Designing a minibinder against a HEPN domain-containing protein

The target is a HEPN domain-containing protein from the Cyanobacteriota/Melainabacteria group.

Target sequence: MAVDRKIMAKTYRLKSDESYKAACKSLDEQMYRAVCNRSWYAVMQIITAATYEDLTEVPVPADGKPNWKHERQSSLFRFLAKKHQLPKEQRGLAAEIDIMRERRNDADYVSPNERHANAQSAKRSLETAEKVRAAIFKLIGNRWDAHVQTVLAKDISNG

Starting binder sequence: LNLTEEQILAQFRAFVERNPSKSKADQVQNFFFLVTLQDPEFTADDADFDFGLTEEEKAALAGATLEEQKAFLLRRVRAYVAFKEEQRRRRQ

Co-folded model of the target and the binder:
């Protein structure tokens, strides 16, 4: 239903905002694994919000699960970016989404090497999250903000 | 794809019913992408397939019946299957 889709999109947008803020705070505290984790979820949640707004609520997958898998997020972003004619350099963020997913996997699951538990990797993941969120806001968020402002202006006028 | 054409069309019908505010072109394009994305056999190489519609295709779908949407969808599905077969041959 249309109301459910907008509620879900708004909810995931707010979740993404919270995850992003947590990633920033974690970087300030040098908690690099947490930066990688929270940056990843900020990306996944904003792409999910865009999916609800632009594509569909929840598809019926072949395995019966209603969720988008982590490994599909870069493809979702690439499709949305191309559909909405984002600049080519922003479409290239799909590769960075795959890389930050691997950093999050390394940060969350035991790895003898722990190659990505460092400041450089954490900063790259946070930067990717910032760029992906900005790209999605350009596509979808501006319409969200414009819609809210139009409703507010109309309510004041009709008072 | 792990789905028969009959299963794809049944899922498409349900998708259209759940997305009545979307244009007929969006319904076809969005569903086709989402059903392939959910396929367990989907890989990063599948991102090279062109899931887009030309302006001519969008115009043709604007006045389409459900049966015309289904026919268009099946042509796209068959193109995707051919793309996967070609990829498989290139890896050999």
């Amino acid at each position: 239903m249309a109301v459910d889709r907008k509620i879900m999109a708004k909810t995931y947008r707010l979740k993404s905002d919270e995850s992003y803020k947590a990633a920033c705070k974690s970087l300030d505290e040098q908690m690099y694994r947490a930066v990688c984790n929270r940056s990843w979820y900020a990306v996944m949640q904003i792409i999910t919000a865009a999916t609800y707004e632009d594509l569909t609520e929840v598809p019926v997958p072949a395995d019966g699960k209603p969720n988008w898998k982590h490994e599909r997020q870069s493809s979702l972003f690439r499709f949305l970016a191309k559909k909405h004619q984002l600049p080519k350099e922003q479409r290239g963020l799909a590769a960075e989404i795959d890389i930050m997913r691997e950093r999050r996997n390394d940060a969350d699951y035991v790895s003898p090497n722990e190659r990505h538990a460092n400041a450089q990797s954490a900063k790259r993941s946070l930067e990717t999250a910032e760029k992906v969120r900005a790209a999605i806001f350009k596509l979808i968020g501006n319409r969200w903000d414009a819609h809210v402002q139009t409703v507010l202006a109309k309510d004041i006028s009709n008072g | 794809l792990n789905l028969t054409e009959e299963q794809i069309l049944a899922q498409f019908r349900a998708f259209v019913e759940r997305n009545p505010s979307k244009s007929k072109a969006d319904q076809v394009q969005n569903f086709f992408f989402l059903v392939t994305l959910q396929d367990p056999e989907f890989t990063a190489d599948d991102a090279d397939f062109d899931f887009g519609l030309t302006e001519e295709e969008k115009a043709a779908l604007a006045g389409a019946t459900l049966e015309e949407q289904k026919a268009f969808l099946l042509r796209r599905v068959r193109a995707y299957v051919a793309f996967k077969e070609e990829q498989r041959r290139r890896r050999q």

Every structure here is computed, and every statement about binding is inferred from those models rather than measured.

The binder's Phe51, in a loop, rests against the target's Phe79. What follows from changing Phe51 to Glu?

Prediction: Binding is expected to be much weaker, and the starting design remains the current lead. The model cannot place this binder reliably. A small, charged side chain is probably a poor substitute for a ring lying against another aromatic ring.

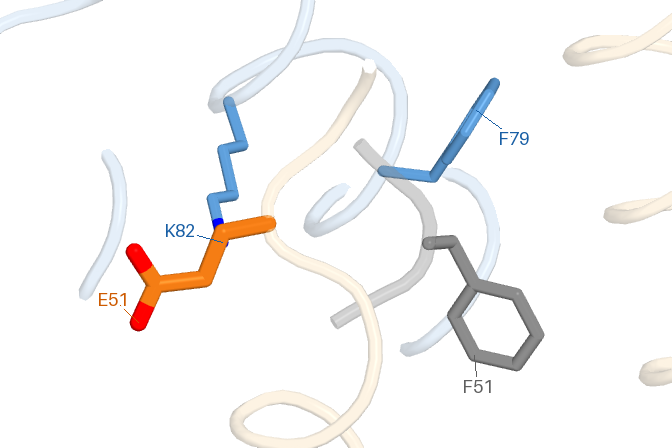
Phe51 to Glu, overlaid on the earlier pose near target Phe79 and Lys82, with the old side chain gray, the new one orange and target residues blue. Here and below, any dashes link polar atoms that lie close in one sampled model; some don't hold up in repeat predictions, and the text doesn't count them.

In the binder's first helix, Phe15 touches target Thr56. In its second, Leu37 lies against target Trp68, Arg72 and Leu76, and its backbone hydrogen-bonds to Arg72. How does a design with Phe15 to Glu and Leu37 to His fare?

Prediction: It shows a large predicted loss, with no dependable bound arrangement, and is dropped. Both changes put polar groups where hydrophobic ones met the target, so either or both could be responsible.

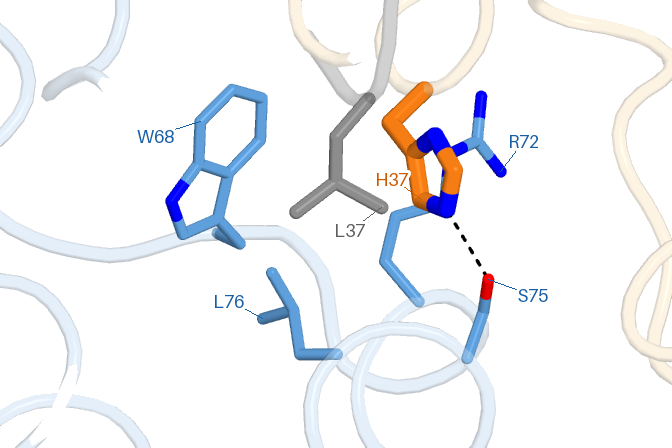
Leu37 to His, with target Trp68, Arg72, Ser75 and Leu76.

Also in the binder's second helix, Asn30 touches target Leu55 and hydrogen-bonds to target Lys83. What if Asn30 to Val is paired with Leu37 to Val, at the site beside target Trp68, Arg72 and Leu76?

Prediction: Predicted affinity decreases sharply, and the lead stands. The binder's placement becomes uncertain. Valine cannot make asparagine's side-chain hydrogen bond, reaches less far than leucine and is less suited to a helix, but the effects of the two changes cannot be separated.

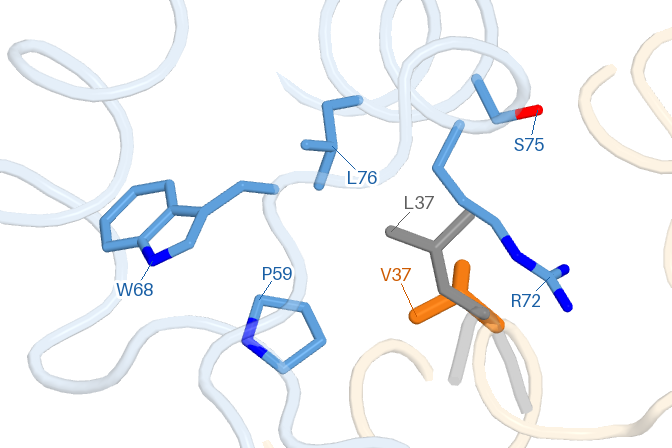
Leu37 to Val, with target Pro59, Trp68, Arg72, Ser75 and Leu76.

Phe33, in the same binder helix, sits against target Leu76 and Phe79. What does Phe33 to Met do?

Prediction: This design is expected to be a far weaker binder and is set aside. No trustworthy complex emerges. Methionine is hydrophobic too, which suggests that the site needs the broad, rigid shape of the ring.

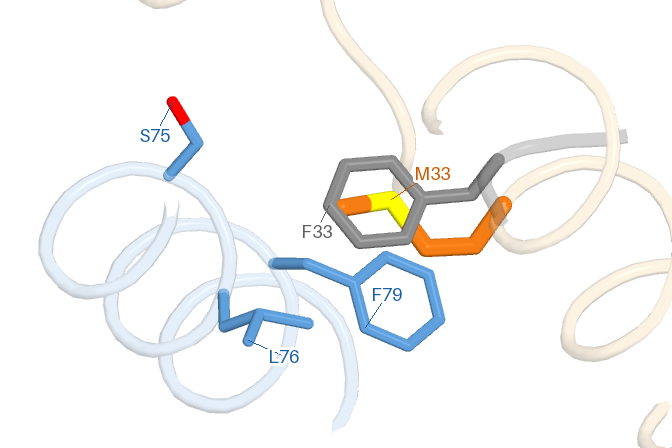
Phe33 to Met, with target Ser75, Leu76 and Phe79.

How does the binder respond to Leu37 to Trp alone, where leucine meets target Trp68, Arg72 and Leu76?

Prediction: Predicted binding is much weaker, so leucine stays. The model again finds no convincing way to dock the binder. Tryptophan may be too bulky here, and since the earlier designs with histidine and valine also lose ground, the site may require a close match in shape.

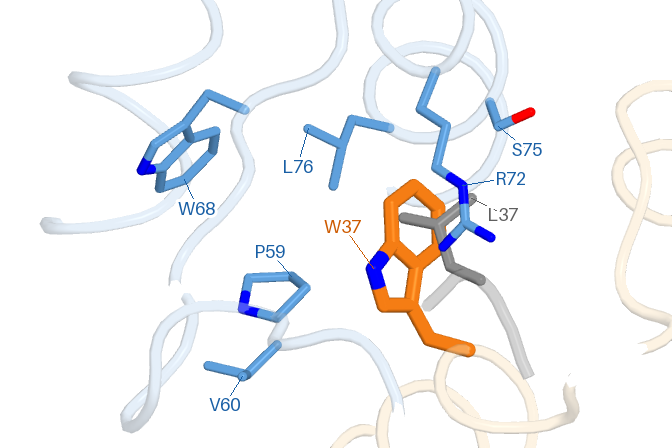
Leu37 to Trp, with target Pro59, Val60, Trp68, Arg72, Ser75 and Leu76.

Binder Asn30 contacts target Leu55 and Lys83, while Gln87, in the binder's fifth helix, has no lasting contact with the target. What comes of Asn30 to Asp together with Gln87 to Ala?

Prediction: Predicted affinity increases, and this design becomes the current lead. Asp30 still touches Leu55 and now forms a salt bridge with Lys83, although binder Lys22 also ends up near that positive charge. Ala87 stays clear of the target. The new charge pair is a plausible explanation, but neither change is tried alone.

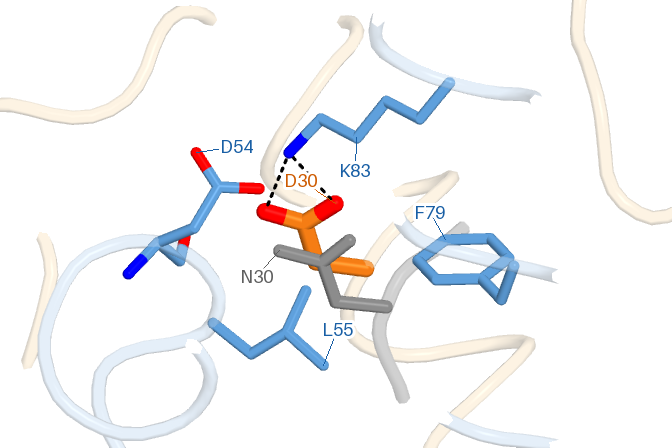
Asn30 to Asp, with target Asp54, Leu55, Phe79 and Lys83.

The binder's loop residue Phe42 leans on target Arg72 and Ser75, with a backbone hydrogen bond to Arg72. What is the effect of Phe42 to Leu?

Prediction: The result is a predicted gain, and Leu42 joins the current lead. It touches target Glu71 and Arg72, without the backbone bond. Binder Phe33 now reaches target Ser75, and binder Asn19 switches its hydrogen bond from target Thr56 to Arg5. Binder Lys22 leaves Thr56 and nears the like-charged Arg5, while binder Phe15 loses target Glu57. The smaller side chain may let the binder settle differently, though no single contact explains the gain.

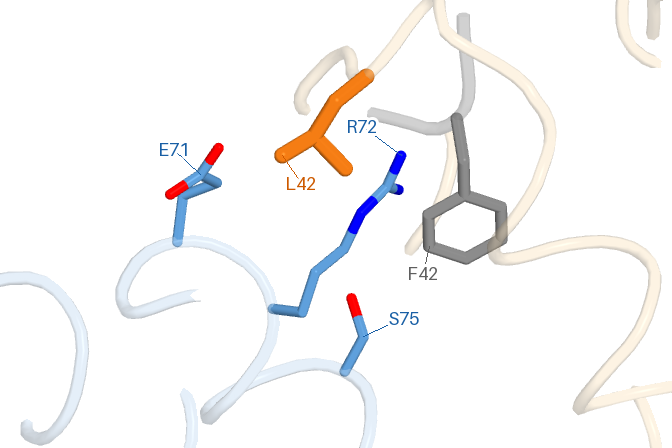
Phe42 to Leu, with target Glu71, Arg72 and Ser75.

In the current lead's second helix, Val35 makes no regular target contact, while Leu37 touches target Trp68 and keeps its backbone bond to Arg72. What happens with Val35 to Leu and Leu37 to Asn?

Prediction: Predicted binding is far weaker, and neither change is kept. The binder shifts on the target. Asn37 touches target Pro59 and Trp68 but loses the bond to Arg72, and Leu35 remains out of contact. Binder Phe15, Asn19 and Lys22 move back toward target Thr56 and Glu57, and a salt bridge from binder Asp26 to target Lys83 disappears. A polar group at position 37 is a likely cause, though Leu35 may contribute.

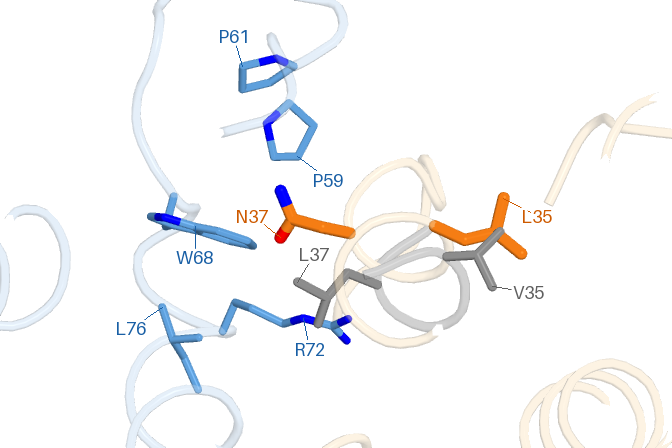
Leu37 to Asn and Val35 to Leu, with target Pro59, Pro61, Trp68, Arg72 and Leu76.

Binder Phe15 now only grazes target Leu55 and Thr56, and Asn19, in the following loop, hydrogen-bonds to target Arg5. Where do Phe15 to Arg and Asn19 to Lys lead?

Prediction: They bring a large predicted loss and are discarded. The bound position is too uncertain to yield contacts. Extra positive charge near target Arg5 and binder Lys22 could be repulsive, and removing the ring could disturb the binder's own fold.

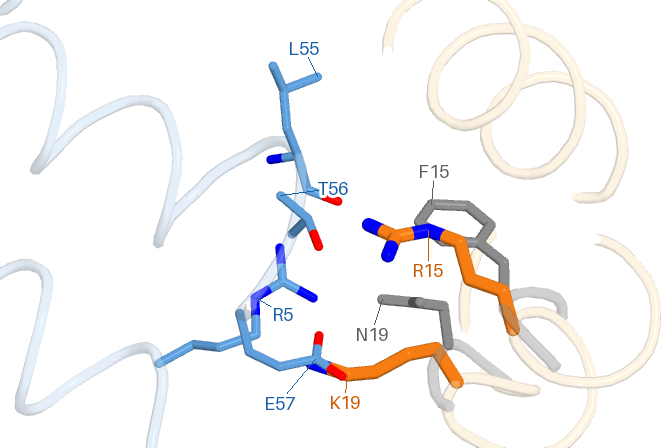
Asn19 to Lys and Phe15 to Arg, overlaid on the earlier pose with target Arg5, Leu55, Thr56 and Glu57.

Gly52, next to Phe51 in a binder loop, has no consistent contact with the target. What does Gly52 to Ile bring?

Prediction: This design is expected to be a stronger binder and takes over as the current lead. Ile52 nestles against target Phe79, Lys82 and Lys83. Binder Leu37 regains target Leu76, while the binder's Asp26, Phe33 and Gln38 lose contact with target Lys83, Leu55 and Pro61, respectively. Isoleucine probably helps by covering the aromatic ring and the hydrocarbon stems of the lysines, which glycine has no side chain to reach.

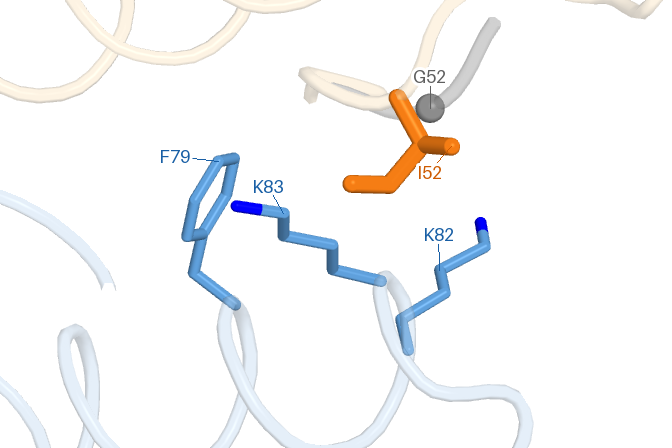
Gly52 to Ile, with target Phe79, Lys82 and Lys83.

Leu34, in the binder's second helix, lies against target Leu55 and Thr56. How does Leu34 to Phe compare?

Prediction: Predicted affinity decreases, and Leu34 is retained. The ring keeps Thr56 and reaches target Trp68 but gives up Leu55. The exchange suggests that leucine fits this spot better than a larger, flatter group.

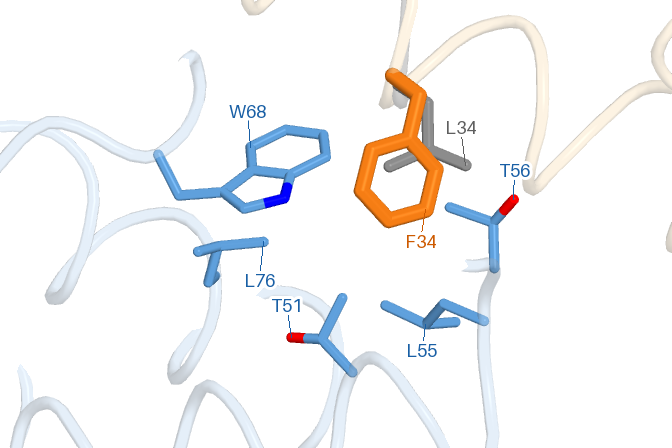
Leu34 to Phe, with target Thr51, Leu55, Thr56, Trp68 and Leu76.

Gln7, in the binder's first helix, makes no persistent contact with the target. What does Gln7 to Glu do?

Prediction: Predicted binding is essentially unchanged, so the lead stays as it is. Glu7 makes no lasting contact either, and its charge is presumably too far from the target to matter.

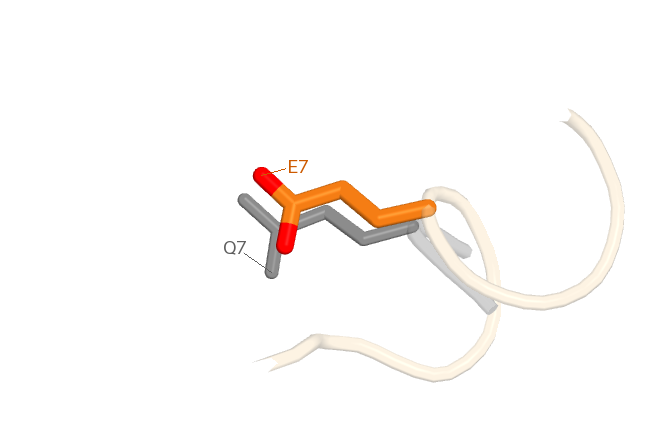
Gln7 to Glu, with no target residue near enough to be drawn.

The binder's Asn19 hydrogen-bonds to target Arg5. What results from lengthening it, with Asn19 to Gln?

Prediction: Predicted affinity stays about level, and the change is not adopted. Gln19 hydrogen-bonds to target Glu57 instead, apparently trading one polar contact for another of similar worth.

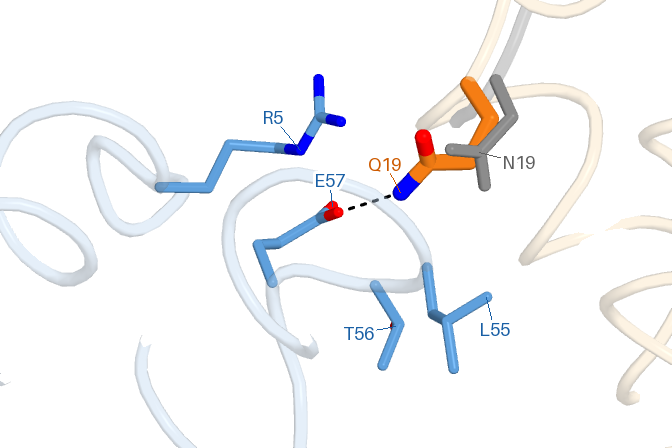
Asn19 to Gln, with target Arg5, Leu55, Thr56 and Glu57.

Gln29, in the binder's second helix, rests on target Phe79. How does Gln29 to Thr turn out?

Prediction: The design is expected to be a weaker binder, so Gln29 remains. Thr29 still touches Phe79, and binder Phe33 picks up target Leu55, so the contacts do not explain the loss. The short, branched threonine may cover the ring less well or suit the helix less.

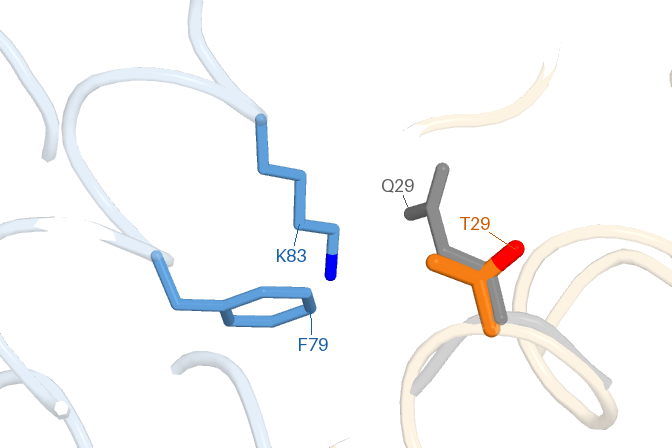
Gln29 to Thr, with target Phe79 and Lys83.

Binder Phe51 still lies against target Phe79. What about a larger ring, with Phe51 to Trp?

Prediction: There is a predicted loss, and the current lead holds. Trp51 keeps the contact with Phe79. Binder Phe33 gains target Leu55 and binder Leu37 gains target Arg72, while binder Leu42 loses target Glu71. Considered alongside glutamate, this suggests that the position favors a ring, and one no larger than phenylalanine's.

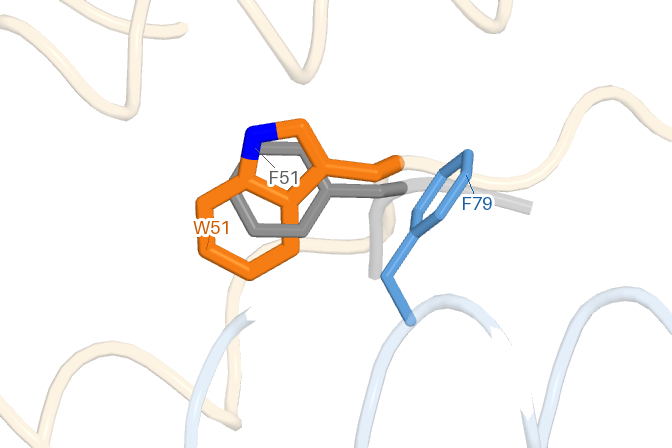
Phe51 to Trp, with target Phe79.

Binder Phe33 now spans target Ser75, Leu76 and Phe79. What is the outcome of Phe33 to Ile?

Prediction: Predicted affinity falls steeply, and Phe33 is kept. The model settles on no reliable complex. As with methionine, a hydrophobic side chain without a ring seems unable to fill this space.

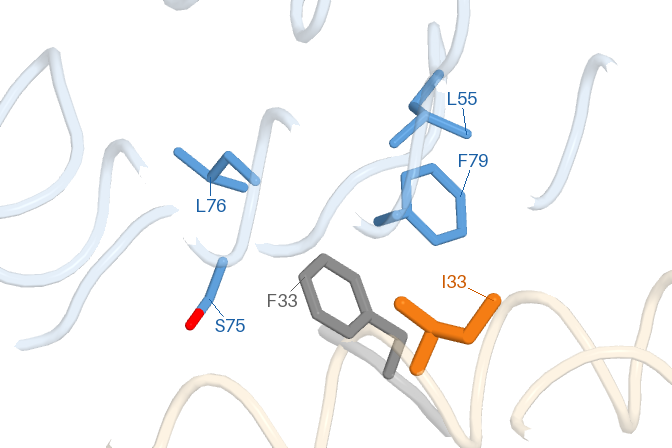
Phe33 to Ile, with target Leu55, Ser75, Leu76 and Phe79.

The best design overall carries Asn30 to Asp, Phe42 to Leu, Gly52 to Ile and Gln87 to Ala. Its predicted binding is much stronger than the starting design's, and its interface is modelled with confidence.

Final binder sequence: LNLTEEQILAQFRAFVERNPSKSKADQVQDFFFLVTLQDPELTADDADFDFILTEEEKAALAGATLEEQKAFLLRRVRAYVAFKEEARRRRQ

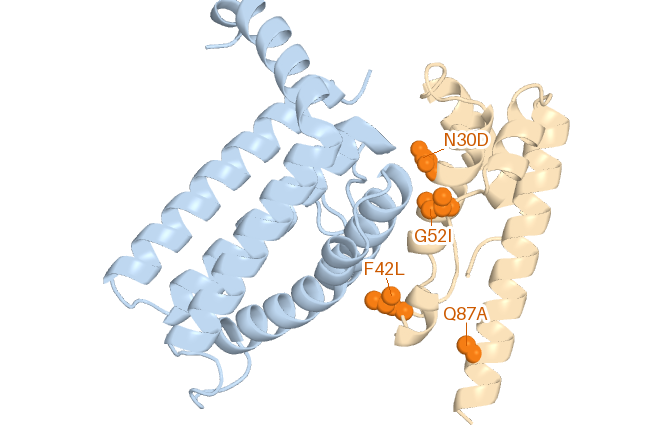
The whole final complex, with the target pale blue, the binder pale orange and side chains that differ from the start as orange spheres.

For this target, the predictions favor a closely fitted hydrophobic surface. The target's Phe79 is central, covered by the binder's Gln29, Asp30, Phe33, Phe51 and Ile52. The models prefer phenylalanine at binder positions 33 and 51, glutamine over threonine at 29, and isoleucine over glycine at 52. Leucine is favored at binder position 34 against target Leu55 and Thr56, at 37 against target Trp68 and Leu76, and at 42 against target Glu71 and Arg72.

Around this surface, the favored design pairs opposite charges: binder Asp30 with target Lys83, binder Asp50 with target Lys82, and binder Arg18 with target Glu57. The backbone at binder positions 37 and 39 hydrogen-bonds to target Arg72, and position 19 accepts either asparagine or glutamine.

The predictions argue against removing the ring at binder position 33 or 51, and against larger side chains at 34, 37 or 51. Designs with smaller or polar residues at 37, or with added positive charge near target Arg5, also have much weaker predicted binding, though that evidence comes only from paired changes.